The starting design is a 66-residue minibinder that lays a phenylalanine-rich sheet across its target, the C-terminal sensor domain of a DeoR-like transcriptional repressor from Verrucomicrobiaceae.

Starting binder: MRRARRRRRRREYFKRGGRDFLAVSFEFEFPSGSRFRITFEFDLDDPSRISRLSRIRFEPLPRRRR

Target: MKEGETLLLDASTTALEFASQLPDGVPLRVVTYSIAVVERLATREAIELIELGGSYERRGRRFSGLLTEAALRMLRIDRFFFSGGGYDPKLGIGEPNPDQARFKRAMLEHANWSCALIDSTKLGAPTDHFFARPDELHAMITDKGGRTYAKKHLITPPYELHFGK

Predicted starting complex, target first:
């Protein structure tokens, strides 16, 4: 039996939309700590769904903590898709919640490949707790509005950068 | 009048360098309305049996009409 590609998705609404569009008919393994992603994918039979477990946070509808991090370390992660609260050209991507930043840092360090899904409202937006330097990203996709920001601030990014139309 | 967004998923088989591949595409949209066609390319002959996703492509799409 062939194993599927292992995708890790964060608990952002952007990652939820990405998850809901994932293809059928190919073996995929989806790892998440978001209850919404689990619910969205629960009936997708071609997807092996792994929920990381741990302490449940009602406000964010997600799991986190030491047990969640331990579970993450037991898995090979091929592709990590995530969003953030803001982007800075020097510091990279950050989160206002420090615990989420720390956990996303662990995910980024563990994954073999990463792609940030960052809309243009986040580019240059003030944020704290940076967890992903620009040279630690493999790709970033953003909307059309991100082109203006990039002309000024993202001259030669160390990642693939794609803009919407 | 508001319309439900249409989702498109396409499957294409192709050969490259004597190997069989499957391209599966889906659409992703930012809240701003910017859209991408994202294509996963699977190497059907990959001997690893751990991961077969050899390539991910991002193609911008025109925004939907309003």
């Amino acid at each position: 039996m062939k194993e599927g590609e292992t995708l890790l998705l964060d608990a952002s609404t952007t990652a939820l939309e990405f998850a809901s569009q994932l293809p059928d008919g190919v073996p995929l393994r989806v790892v998440t700590y978001s209850i919404a992603v689990v619910e969205r994918l629960a009936t997708r039979e071609a997807i092996e769904l792994i929920e990381l477990g741990g302490s449940y946070e009602r406000r964010g509808r997600r799991f986190s903590g030491l047990l969640t991090e331990a579970a993450l370390r037991m898995l090979r992660i091929d592709r990590f898709f995530f969003s953030g609260g803001g982007y800075d050209p020097k510091l990279g991507i950050g989160e206002p919640n420090p615990d989420q930043a720390r956990f996303k840092r662990a995910m980024l360090e563990h994954a073999n490949w990463s792609c940030a899904l960052i809309d243009s409202t986040k580019l240059g937006a003030p944020t704290d707790h940076f967890f992903a330097r620009p040279d630690e990203l493999h790709a970033m996709i953003t909307d059309k509005g991100g082109r203006t920001y990039a002309k000024k601030h993202l001259i030669t990014p160390p990642y693939e950068l794609h803009f919407g139309k | 009048m508001r319309r439900a967004r249409r989702r498109r998923r396409r499957r294409e088989y192709f050969k490259r360098g004597g190997r069989d591949f499957l391209a599966v595409s889906f659409e992703f949209e930012f809240p701003s309305g910017s859209r991408f066609r994202i294509t996963f390319e699977f190497d059907l002959d990959d001997p690893s049996r751990i991961s077969r996703l050899s390539r991910i492509r991002f193609e911008p799409l025109p925004r939907r009409r309003r």

The binder's second strand runs along the target helix that carries Phe18 and reaches target Leu117 and Ile141. Its third and fourth strands extend the interface from the target's N-terminal region to its C-terminal end, while its loops add polar contacts. Every structure and outcome here is computed by a predictive model, and no binding has been measured. Each step makes substitutions in the best binder so far, called the reference.

What does F30R do to the second strand, where binder Phe30 rests on target Leu117 to Asp119 and Ile141 to Asp143? It is predicted to destabilize the complex severely, and the binder can no longer be placed with confidence. Despite the nearby aspartates, the likely problem is a charge forced against the target's leucine and isoleucines.

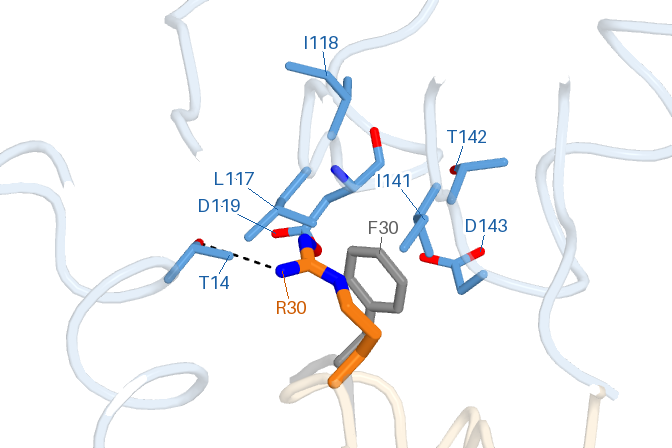
F30R, with the old side chain in gray, the new one in orange, and target residues including Leu117, Ile141 and Asp143 in blue. Here and below, any dashes link polar atoms that lie close in one sampled model; a bond that most other predictions lack is treated as absent in the text.

How do F28W, R49E, R55Y and P60M fare together? Binder Phe28 lies against target Thr14, Glu17, Phe18 and Ile141, and binder Pro60 against target Gly164 and Lys165, while both arginines only graze the surface. Computed binding goes down sharply. With no reliable bound structure to inspect, the loss cannot be assigned to one substitution.

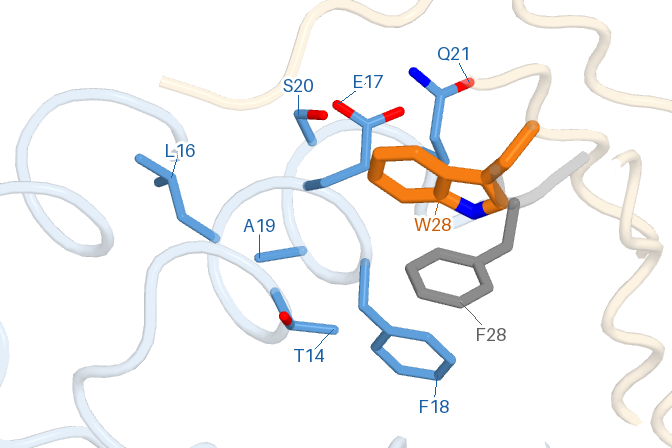
F28W, overlaid on the earlier design's pose, near target Thr14, Glu17, Phe18 and Gln21.

What follows from E27K, F30I, F36M and F58L? Binder Glu27 hardly reaches target Gln21, but the three phenylalanines, each on a different strand, converge on target Ile141. The variant is far inferior by the score, and its placement is uncertain. Reshaping three neighboring side chains at once may remove too much packing, even though all stay hydrophobic.

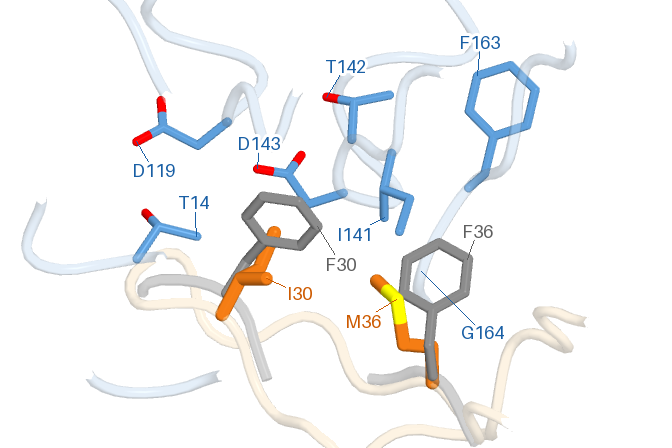
F30I and F36M beside target Ile141, Thr142, Asp143 and Phe163.

What is the effect of F58H, in the fourth strand, where binder Phe58 covers target Cys115, Ile141 and His162? The design is predicted to bind much more weakly and has no dependable pose. Histidine keeps a ring but is smaller and more polar, which suggests that this patch needs a hydrophobic partner.

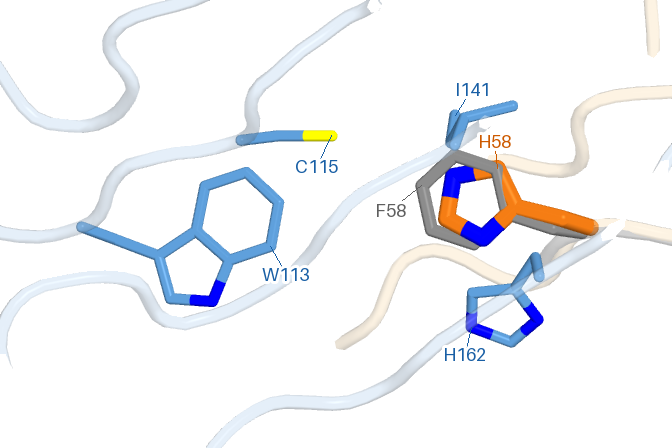
F58H among target Trp113, Cys115, Ile141 and His162.

How does the complex respond to R11E, F28E, F30I and S34N? Binder Arg11 skims the target loop at Asp24, both phenylalanines meet target Ile141, and binder Ser34 hydrogen-bonds to the backbone of target Lys144. The set is expected to hurt badly, and no convincing arrangement emerges. A glutamate near target Glu17 and Phe18 could bring both repulsion and a buried charge, though its effect is not isolated.

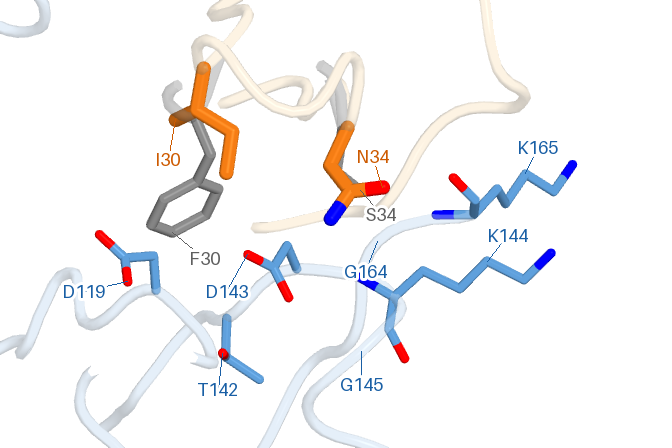
F30I and S34N, superimposed on the earlier design's pose, near target Asp119, Asp143 and Lys144.

What comes of R8N, at a binder loop arginine with no persistent target contact? Computed binding goes up, and this variant becomes the reference. The asparagine makes no lasting contact either, so the interface does not explain the gain.

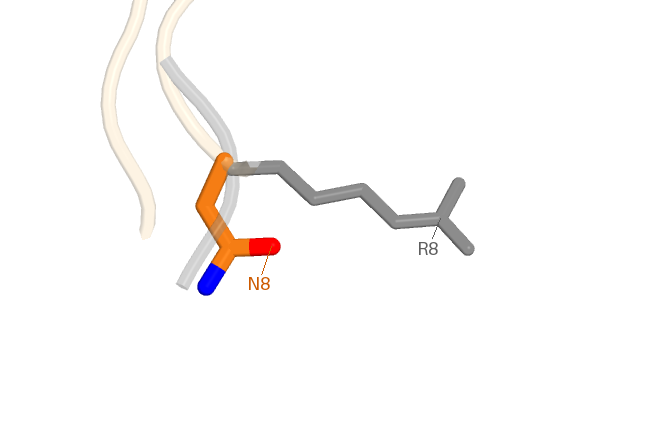
R8N, with no target residue near enough to be drawn.

Where do R9M, F30R and S32N lead? Binder Arg9 forms a salt bridge with target Asp24, binder Phe30 sits on target Leu117 and Ile141, and binder Ser32 hydrogen-bonds to target Asp143. The combination is predicted to destabilize the complex greatly, leaving no trustworthy pose. F30R was damaging alone and may be enough to account for this.

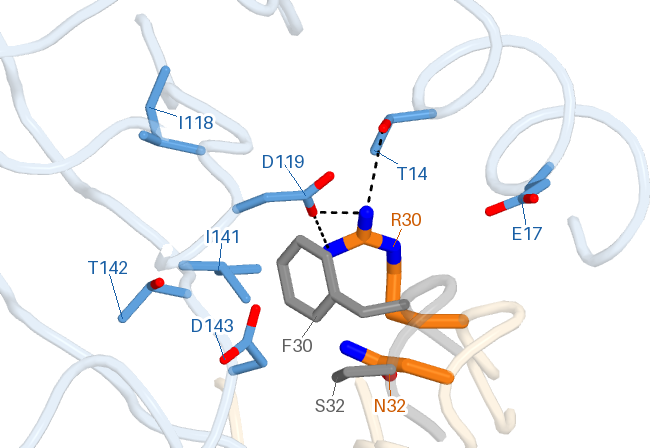
F30R and S32N near target Asp119, Ile141 and Asp143.

What happens with R6Q, F26P and F30N? Binder Arg6 has no regular partner, whereas Phe26 nestles against target Phe18 and Gln21 to Pro23, and binder Phe30 covers the target's Ile141 patch. Computed binding drops steeply, and the binding mode is unresolved. Plausibly, proline disrupts the strand while asparagine gives up hydrophobic packing.

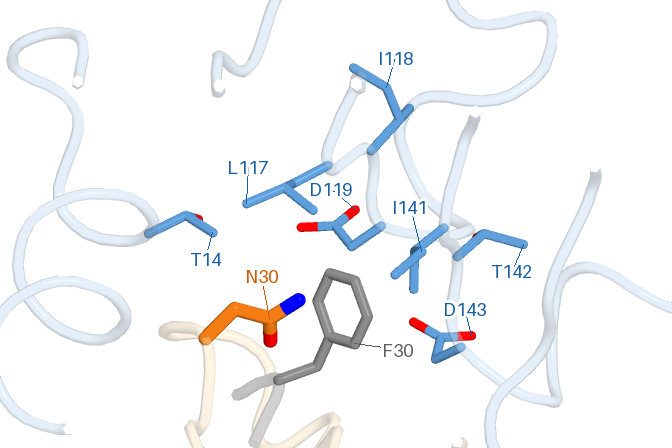
F30N facing target Leu117, Asp119, Ile141 and Asp143.

How does S34Y play out in the third strand? Binder Ser34 touches target Asp143 and Gly164 and hydrogen-bonds to the backbone of target Lys144 and Lys165. By the score, the variant is far inferior. Tyrosine lies against target Asp143 and both lysines but lacks those hydrogen bonds, and binder Phe30 and Ser32 no longer pack against that aspartate. The ring probably crowds this corner.

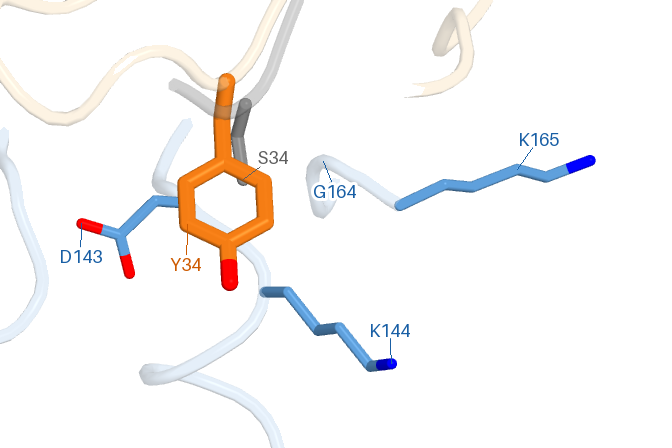
S34Y beside target Asp143, Lys144, Gly164 and Lys165.

What do R9T, S34D and S51R do as a group? Binder Arg9 pairs with target Asp24 but sits near the like-charged target Arg44. Binder Ser34 bonds to the target backbone, and binder Ser51 brushes target Glu5 and Pro27. This design is predicted to bind more tightly, and all three substitutions enter the reference. The threonine meets target Pro23, the new arginine meets target Pro27, and the aspartate keeps the bond to target Lys144 despite the nearby charge of target Asp143. Binder Arg5 and Arg7 gain salt bridges to target Glu17 and Asp24, respectively, so a rearranged loop may contribute.

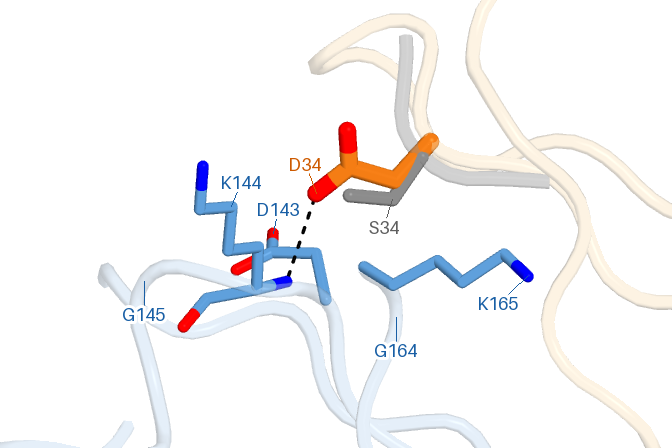
S34D near target Asp143, Lys144 and Lys165.

What does L53I change, given that binder Leu53 leans on target Glu5 and hydrogen-bonds through its backbone to target Glu5 and Arg79? Computed binding is essentially level, so the reference stays. Isoleucine preserves those contacts, probably because they depend little on side-chain branching. Binder Arg51 and Arg52 add hydrogen bonds to the target backbone without evident benefit.

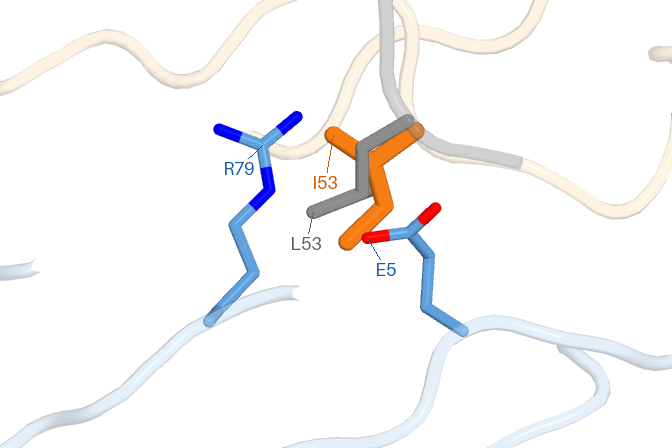
L53I with target Glu5 and Arg79.

And R52Y, where the binder's loop arginine forms a salt bridge with target Asp78 while lying close to target Arg76? It is expected to hurt considerably. The tyrosine makes only glancing contact with target Gly4 and Glu5, so the salt bridge appears to be lost with little in return.

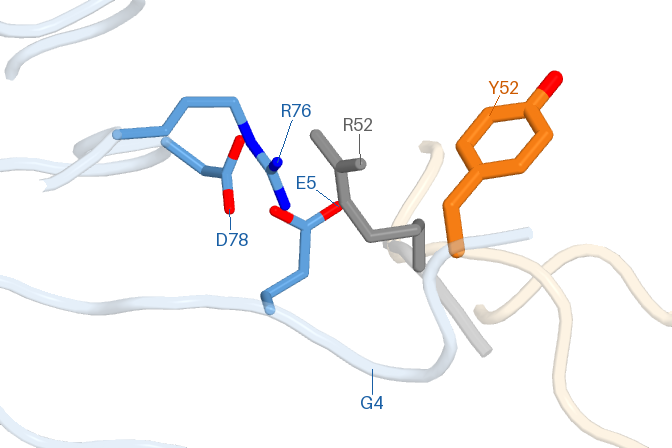
R52Y near target Gly4, Glu5, Arg76 and Asp78.

How do F28W, F40M and P62L compare with the reference? Binder Phe28 rests on the target's Phe18 helix, binder Phe40 on target Leu7, Leu22, Pro23 and Leu28, and binder Pro62 on target Lys165. Weaker binding is predicted. Tryptophan keeps the old contacts and adds a hydrogen bond to the backbone of target Thr14, and leucine still reaches the lysine. Methionine scarcely engages the target's leucines, making F40M a plausible but unproven cause.

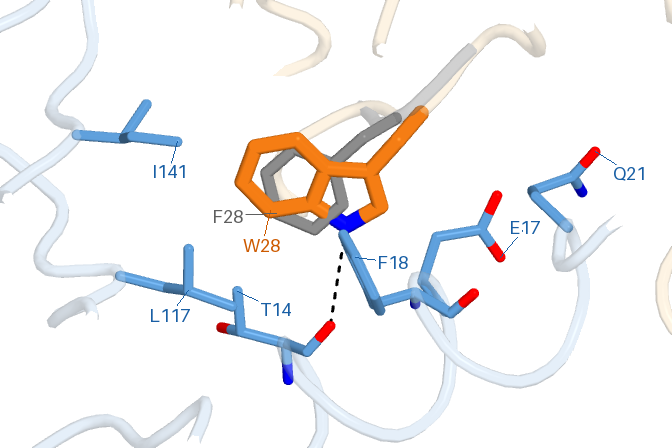
F28W against target Thr14, Glu17, Phe18 and Ile141.

What results from F36L, where binder Phe36 spans target Ile141, Thr142 and His162 to Gly164? It is expected neither to help nor to hurt, and is not kept. Leucine retains all those partners except Thr142, and binder Asp34 gains packing nearby, although binder Phe28 and Phe30 slip away from target Leu117. An aromatic ring seems dispensable here.

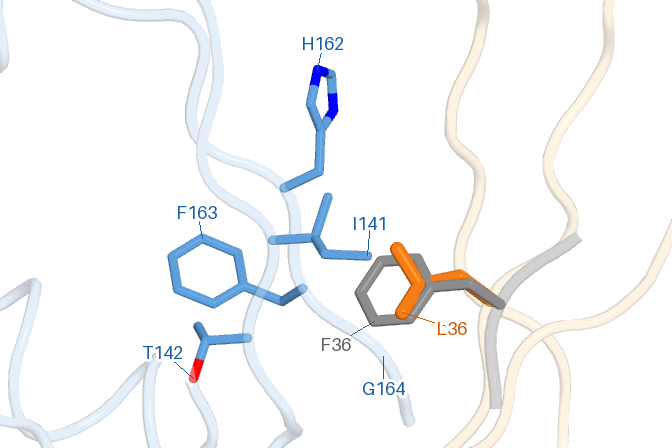
F36L beside target Ile141, His162 and Phe163.

What is the outcome of F42Y, R52Y, L53I and R63P? Binder Phe42 touches target Val26, binder Arg52 pairs with target Asp78, binder Leu53 holds target Glu5 and Arg79, and binder Arg63 has no steady partner. The set is predicted to stabilize the complex and is carried forward as the reference. Binder Tyr42 and Ile53 keep the earlier contacts, and Pro63 just reaches target Lys165. Binder Tyr52 now lies against target Glu5 and Arg76, while the backbone of binder Arg51 bonds to that of target Glu5. Since R52Y alone was harmful and L53I alone neutral, the tyrosine's fit apparently depends on the accompanying substitutions.

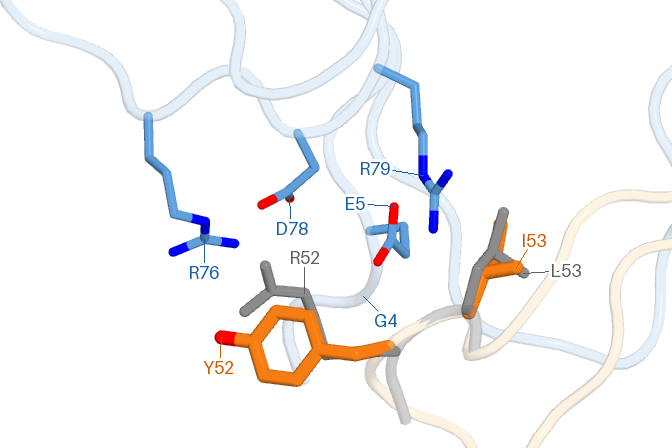
R52Y and L53I near target Glu5, Arg76, Asp78 and Arg79.

How do F28Y, F30Q and F58M affect three binder rings that all touch target Ile141? Computed binding falls a long way. Tyrosine bonds to the backbone of target Thr14 but leaves target Leu117 and Ile141, and glutamine is only loosely in contact. Methionine keeps most of its site but loses target Trp113. New hydrogen bonds seem unable to repay the lost hydrophobic packing.

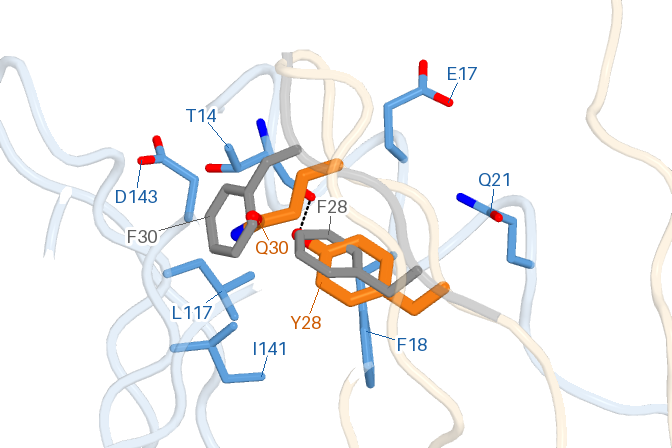
F28Y and F30Q among target Thr14, Phe18, Leu117 and Ile141.

What about the loop substitutions A4F, I50V, R51Q and P62K, whose original residues contact target Arg40, Pro27, Glu5 and Lys165, respectively? The variant is comparable by the score, and the reference stands. Glutamine finds target Glu3, while the other three positions loosen or lose their contacts. These peripheral interactions may matter little, or their effects may cancel.

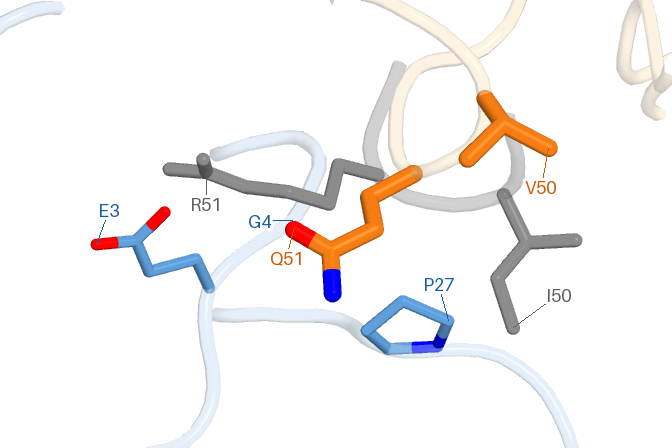
R51Q and I50V beside target Glu3, Gly4 and Pro27.

What do R5L, R6Q, F36Y and Y42P bring? Binder Arg5 pairs with target Glu17, binder Arg6 grazes target Gln21, binder Phe36 covers target Ile141 and His162, and binder Tyr42 rests on target Val26. Much weaker binding is predicted. Leucine and proline lose their partners, glutamine remains marginal, and the new tyrosine hydrogen-bonds to the target backbone. The missing salt bridge and a proline within a strand are both reasonable suspects.

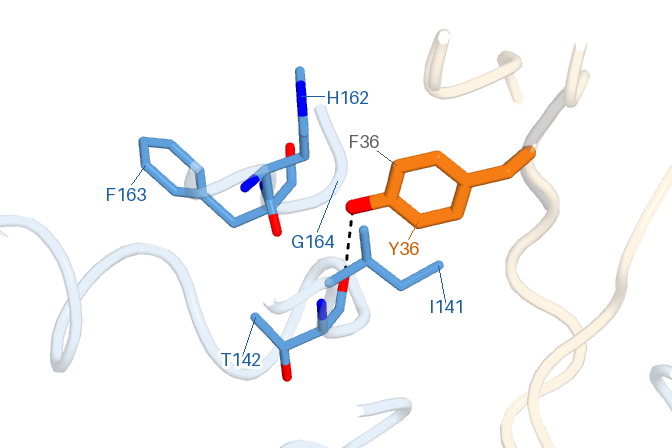
F36Y near target Ile141, Thr142, His162 and Phe163.

How does the binder fare with A4S, F28L, F30L and Y52R? Its Ala4 touches target Arg40, both phenylalanines reach target Leu117 and Ile141, and binder Tyr52 lies on target Glu5 and Arg76. Computed binding hardly moves, so the reference is retained. The leucines cover less of the target, but serine gains a backbone hydrogen bond to target Gln21, arginine forms salt bridges with target Glu5 and Asp78, and binder Asp34 pairs with target Lys144. These polar gains may offset the reduced packing.

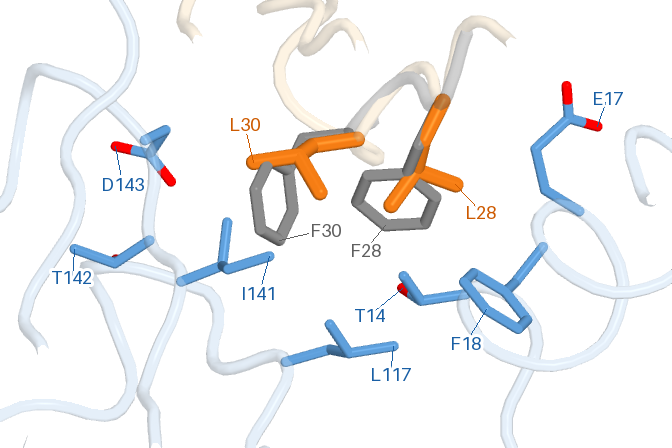
F30L and F28L facing target Glu17, Phe18, Ile141 and Asp143.

The best design overall comes from the fifteenth step. It carries R8N, R9T, S34D, F42Y, S51R, R52Y, L53I and R63P, has a confidently modelled interface, and is predicted to bind far more tightly than the starting design.

Final binder: MRRARRRNTRREYFKRGGRDFLAVSFEFEFPSGDRFRITFEYDLDDPSRIRYISRIRFEPLPPRRR

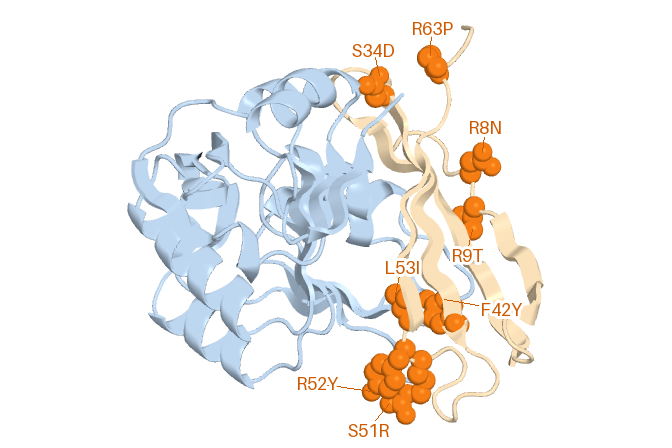
The whole final complex, with the target in pale blue, the binder in pale orange, and side chains that differ from the start as orange spheres.

For this target, the predictions favor a hydrophobic sheet face built on binder positions 26, 28, 30, 36, 40 and 58, covering target Phe18, Leu22, Leu117, Ile141 and His162. The best design keeps phenylalanine at all six. The clearest evidence is at binder positions 30 and 58, where arginine and histidine, respectively, are each very costly alone. Leucine is tolerated at 36, and at 28 and 30 in one combination that also adds salt bridges.

Around that core, the predictions favor a small hydrogen-bonding residue at binder position 34, leucine or isoleucine at 53 with its backbone bonded to target Glu5 and Arg79, and loop arginines that can reach target Glu17 and Asp24. Binder position 52 suits arginine, with tyrosine accepted only alongside other substitutions, and asparagine is preferred to arginine at 8 for no visible reason. The predictions argue against charged or polar side chains in the core, a bulky ring at 34 and, on the weaker evidence of combined substitutions, proline in the contacting strands.